The target is a DUF3805 domain-containing protein from a Planctomycetaceae bacterium. Its site combines a helix near the C-terminus with strand and loop residues near the N-terminus.

Target sequence: MPQTFEHAELKFLYPENWKIIEQQNDSAICQSVTLQNEGTILWSVYRYDGQMDTEELIGQAVRAIHTEYEDHEETANYQINVGDEELVGIRMFFNYLDFILCMTAVTIFKNDATYMFVIQAESREYDENEIIFQALATSLLNNA

The binder is a 112-residue nanobody, numbered sequentially rather than by an antibody scheme.

Starting sequence: EVQLVESGGGLVQAGGSLRLSCVASGIGAKLYFMAWYRQPPGNERDWVATIGEGFIKYADSVKGRFTVSRDNAKNTLYLQMNSLEPEDTATYYCWDVYDQIWGQGTLVTVSS

All structures and effects here are computed, and none has been confirmed by experiment. Each variant is compared with its parent, the best design so far.

## Variant 1

Should I expect Val97→Lys to boost binding?

Prediction: No, expect a steep decline. In the parent, Val97 of CDR3 rests against Ile131 and Ile132 on the target helix. With lysine, no reliable binding pose emerges, probably because a long, charged side chain suits this hydrophobic patch poorly. Val97 stays.

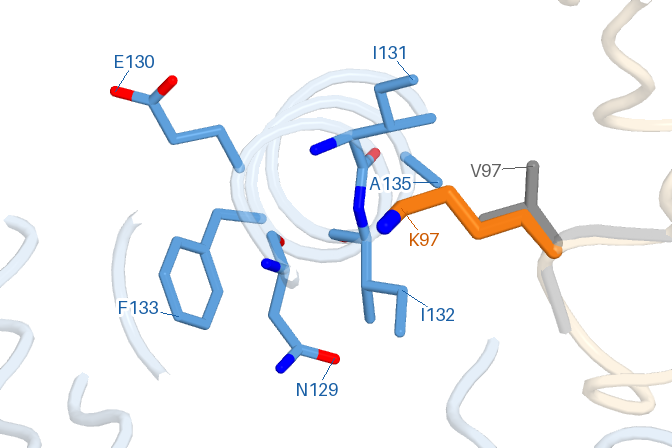
Val97→Lys is overlaid on the parent's pose near target Ile131 and Ile132, with the old side chain gray, the new one orange and target residues blue. Here and below, any dashes link polar atoms that lie close in one sampled model; the description keeps to bonds found in a majority of the models.

## Variant 2

Briefly: what does Tyr32→Ile do to binding?

Prediction: It improves it. Isoleucine at this CDR1 position touches target Pro2 and Leu13, as tyrosine does, and binder Gln100 gains a hydrogen bond to target Asn17. A smaller aliphatic group may fit these nonpolar neighbors more comfortably. This variant becomes the parent.

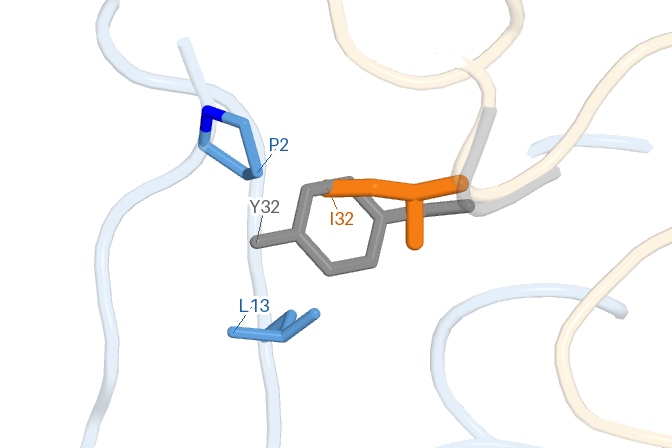
Tyr32→Ile is shown beside target Pro2 and Leu13.

## Variant 3

Does Ile32→Met/Phe33→Trp/Ala35→Ser improve or worsen binding?

Prediction: It improves it. Among these CDR1 residues, Met32 keeps target Leu13 but gives up Pro2, and position 35 makes no consistent contact before or after. Trp33 retains phenylalanine's contacts with target Ala135 and Thr138 and adds Ile131 and Gln134.

Binder Thr50 and Phe55 replace framework Tyr37 and Trp47 against target Ile131. Binder Tyr98 gains a hydrogen bond to the target's Leu13 backbone, while binder Glu53 loses its backbone hydrogen bond to target Asn142. The larger ring's coverage of the helix plausibly helps, but no single mutation can be credited. All three carry forward.

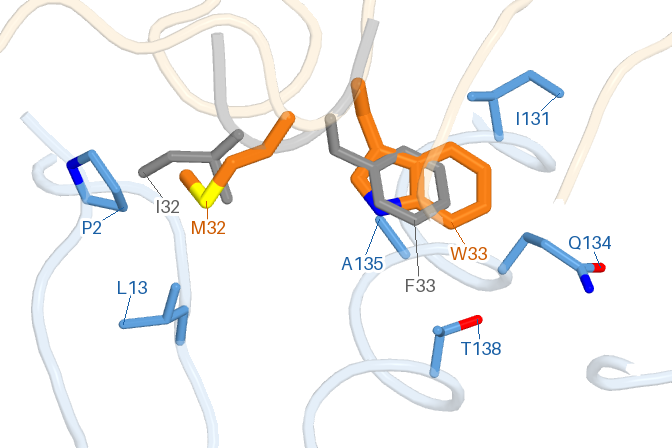
Phe33→Trp and Ile32→Met are shown with target Leu13, Ile131, Gln134, Ala135 and Thr138.

## Variant 4

True or false: Ala29→Ile/Thr50→Ile/Tyr98→His binds less tightly than the parent.

Prediction: True, far less tightly. In the parent, Ala29 grazes target Met1 and Thr50 meets target Ile131. Tyr98 of CDR3 nestles among target Pro2, Leu13, Tyr14, Pro15, Ile132 and Ala135, hydrogen bonding to the backbones of Leu13 and Ala135. The variant cannot be placed with confidence. Replacing so well connected a tyrosine is a likely cause, though it is not isolated. The parent stays.

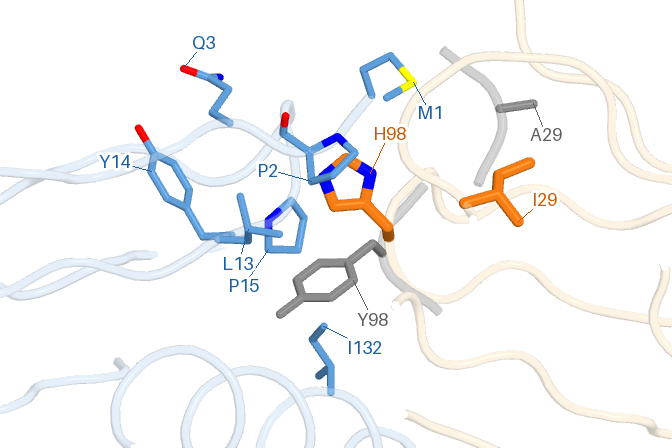
Tyr98→His and Ala29→Ile are overlaid on the parent's pose near target Met1, Pro2, Leu13 and Tyr14.

## Variant 5

Weaker or stronger: the binder with Trp33→Tyr/Tyr98→Phe/Asp99→Glu?

Prediction: Much weaker. These conservative-looking mutations alter both broadly contacting rings, along with Asp99, which hydrogen bonds to the target's Met1 backbone. No dependable pose remains to show which change matters, and none is kept.

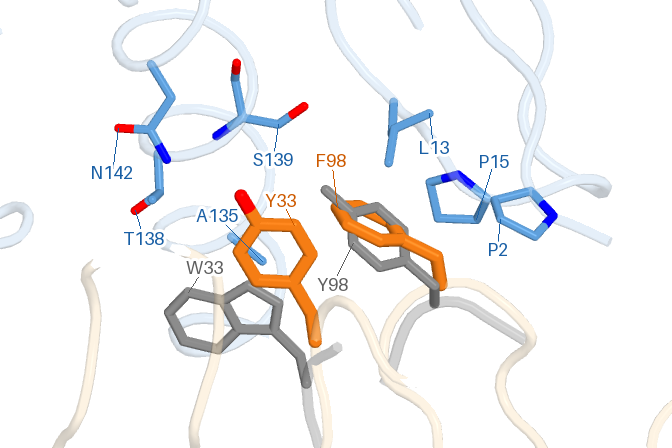
Tyr98→Phe and Trp33→Tyr are shown with target Pro2, Leu13, Ala135 and Thr138.

## Variant 6

Should I expect Met32→Ile/Val97→Leu/Tyr98→Val to boost binding?

Prediction: No, expect a large drop. The model finds no convincing pose. Ile32 is accommodated in an earlier parent, so suspicion falls on CDR3: leucine may crowd target Ile131 and Ile132, and valine may be too short to bridge strand and helix as tyrosine does. The parent is retained.

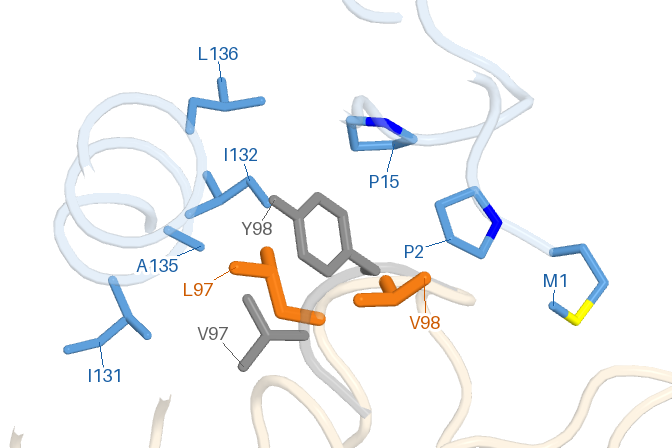
Tyr98→Val and Val97→Leu are overlaid on the parent's pose near target Pro2, Ile131, Ile132 and Ala135.

## Variant 7

Briefly: how does Trp33→Phe/Ser35→Ala/Tyr98→Phe affect binding?

Prediction: It impairs it severely. Phe33 keeps target Ala135 and Thr138 but no longer reaches Ile131 or Gln134. Phe98 lacks tyrosine's hydrogen bonds, and position 35 still has no stable contact. Binder Thr50 and Phe55 leave target Ile131, while binder Trp47 and Trp95 meet the helix. Reduced coverage by residue 33 may contribute, but this variant cannot separate the causes. It is discarded.

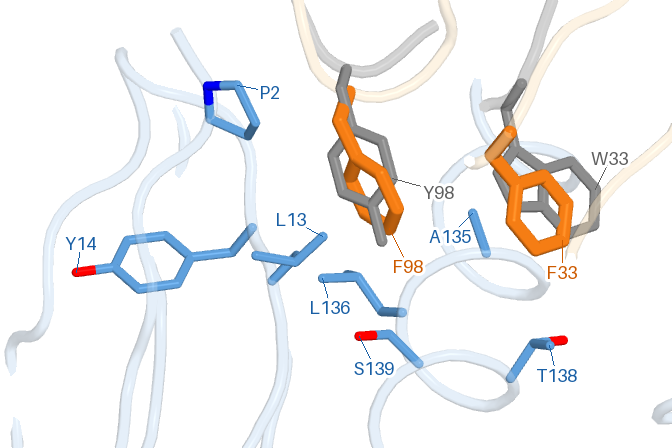
Tyr98→Phe and Trp33→Phe are shown with target Leu13, Tyr14, Ala135 and Thr138.

## Variant 8

Does Tyr98→Phe alone improve or worsen binding?

Prediction: Neither; it looks neutral. Both hydrogen bonds disappear, but the ring keeps all its packing partners except target Pro15, which binder Gln100 picks up. The ring therefore seems more important than the hydroxyl, and the declines in variants 5 and 7 probably involve their other mutations. The parent keeps Tyr98.

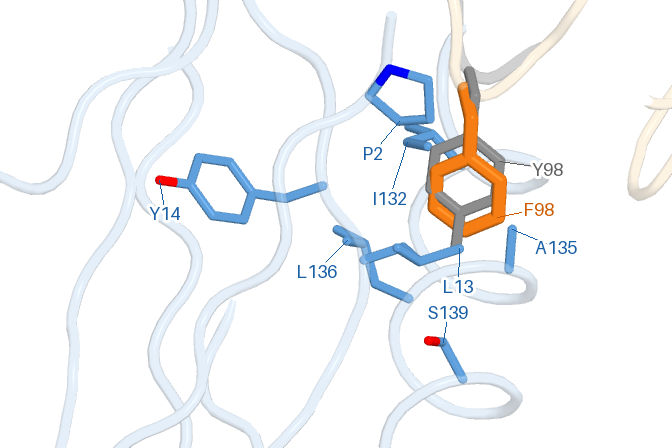
Tyr98→Phe is shown among target Pro2, Leu13, Tyr14, Ile132 and Ala135.

## Variant 9

True or false: Val97→Ile binds less tightly than the parent.

Prediction: True, it binds less tightly. Ile97 still touches target Ile131 and Ile132, but binder Tyr98 loses its packing against target Ile132 and Ala135 and its hydrogen bond to Leu13. Tyr98 gains a backbone hydrogen bond with target Glu16, and binder Trp95 reaches target Ile132, yet binder Asp99 now lies near the like charge of Glu16. The extra carbon apparently displaces CDR3. Val97 stays.

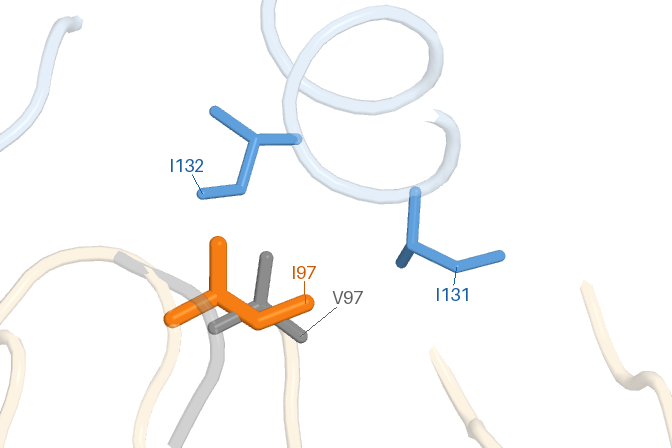
Val97→Ile is shown against target Ile131 and Ile132.

## Variant 10

Weaker or stronger: the binder with Tyr98→Ile?

Prediction: Much weaker. Ile98 reaches only target Tyr14 and Ala135, and binder Met32 loses target Leu13. New contacts from binder Glu53 to target Asn142 and binder Asp99 to target Pro2 do not compensate. Since phenylalanine is tolerated, this position seems to need a broad ring as well as hydrophobicity. The parent stands.

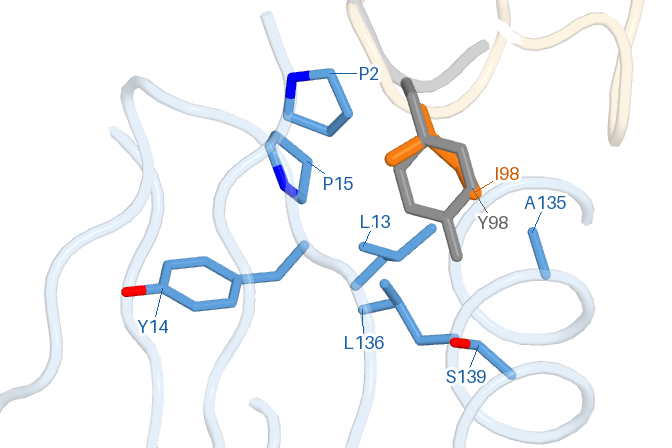
Tyr98→Ile is shown with target Pro2, Leu13, Tyr14 and Ala135.

## Variant 11

Should I expect Phe55→Tyr/Val97→Thr/Tyr98→Phe to boost binding?

Prediction: No, expect essentially no change. Tyr55 in CDR2 keeps target Ile131 and Gln134, Thr97 keeps target Ile131 and Ile132, and Phe98 packs as it does alone. Each replacement roughly preserves shape, which may explain the tolerance. None carries forward.

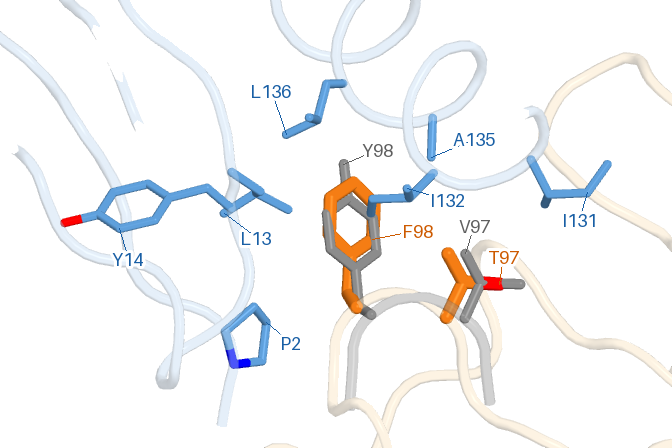
Tyr98→Phe and Val97→Thr are shown with target Leu13, Tyr14, Ile131 and Ile132.

## Variant 12

Briefly: what does Tyr98→Asp do to binding?

Prediction: It impairs it greatly. No credible pose emerges. Aspartate removes the ring spanning the target's strand and helix, and would presumably bury a charge among largely nonpolar residues. Tyr98 stays.

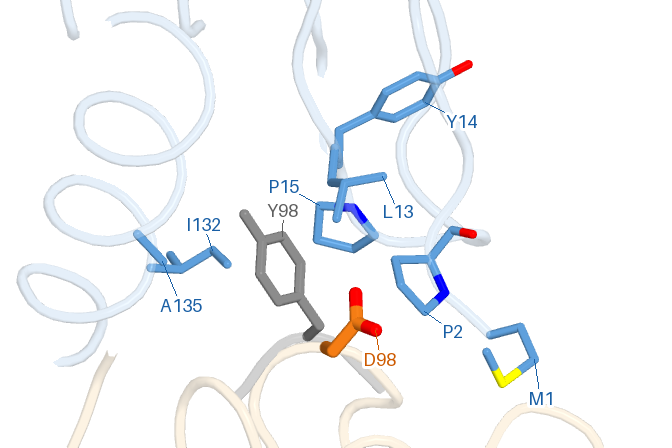
Tyr98→Asp is overlaid on the parent's pose near target Leu13, Tyr14, Pro15 and Ala135.

## Variant 13

Does Phe55→Pro improve or worsen binding?

Prediction: It worsens it sharply. Residue 55 loses target Ile131 and Gln134 and touches Gly83 instead, while binder Glu53 gains a hydrogen bond to target Asn142. Proline offers the helix no aromatic surface and may also distort CDR2. Phe55 is retained.

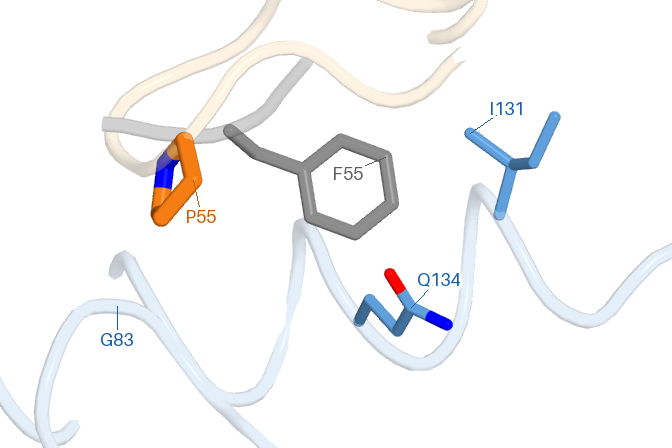
Phe55→Pro is shown with target Gly83, Ile131 and Gln134.

## Variant 14

True or false: Trp33→Tyr binds less tightly than the parent.

Prediction: True, by a wide margin. The parent's indole lies across target Ile131, Gln134, Ala135 and Thr138, whereas tyrosine yields no trustworthy pose. A single ring probably covers too little of this surface, consistent with variants 3, 5 and 7. Trp33 stays.

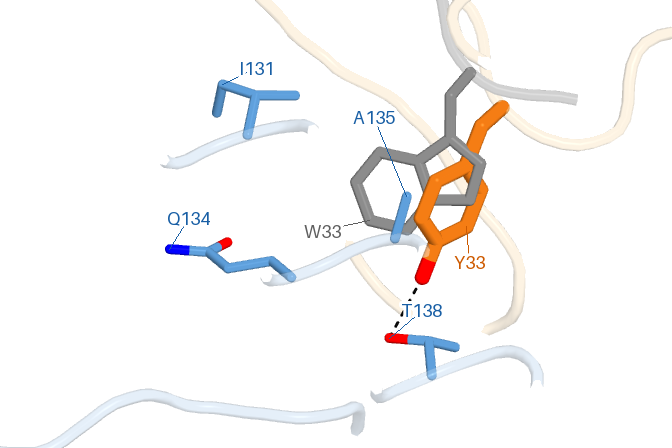
Trp33→Tyr is shown beside target Ile131, Gln134, Ala135 and Thr138.

## Variant 15

Weaker or stronger: the binder with Ala29→Arg?

Prediction: Much weaker. This CDR1 residue trades a glancing contact with target Met1 for packing against Pro2. Binder Val97 loses target Ile131, binder Tyr98 loses target Pro15 and its hydrogen bond to Leu13, and binder Asp99 approaches the like-charged target Glu16. The bulky arginine seems to shift the binder and unsettle CDR3. Ala29 stays.

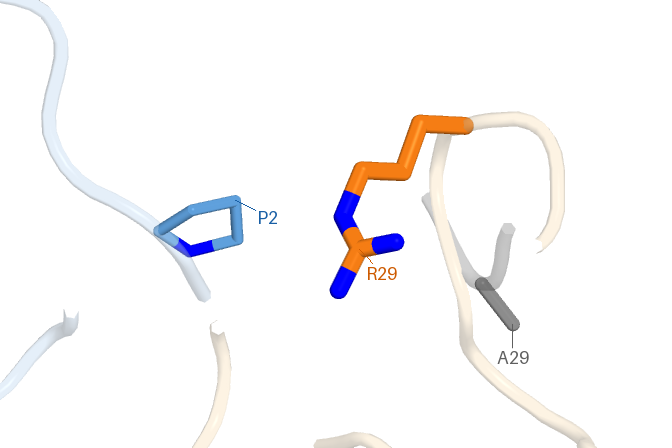
Ala29→Arg is shown near target Pro2, with the parent overlaid on the variant's pose.

## The resulting design

The best design is variant 3, which differs from the start by Tyr32→Met/Phe33→Trp/Ala35→Ser. It is predicted to bind far better than the start, with moderate confidence in the modelled interface.

Final sequence: EVQLVESGGGLVQAGGSLRLSCVASGIGAKLMWMSWYRQPPGNERDWVATIGEGFIKYADSVKGRFTVSRDNAKNTLYLQMNSLEPEDTATYYCWDVYDQIWGQGTLVTVSS

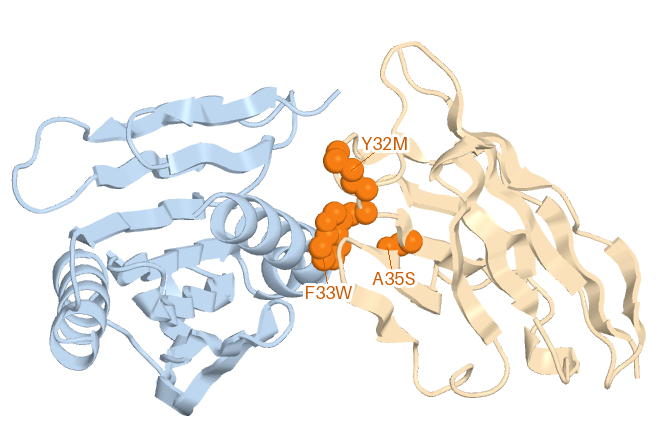
The final complex shows the target in pale blue and the binder in pale orange, with side chains that differ from the start as orange spheres.

The predictions favor a mostly hydrophobic interface built around two binder rings: tryptophan at 33 along the target helix, and tyrosine or phenylalanine at 98 between that helix and the N-terminal segment. Beside target Ile131, they favor an aromatic residue at binder position 55 and a compact one at 97, where valine serves and threonine is tolerated in combination. At the edge, methionine or isoleucine at binder position 32 meets target Leu13, and binder Asp99 hydrogen bonds to the target's Met1 backbone. They argue against a smaller ring at 33, proline at 55, added bulk or charge at 29 or 97, and aliphatic or acidic residues at 98.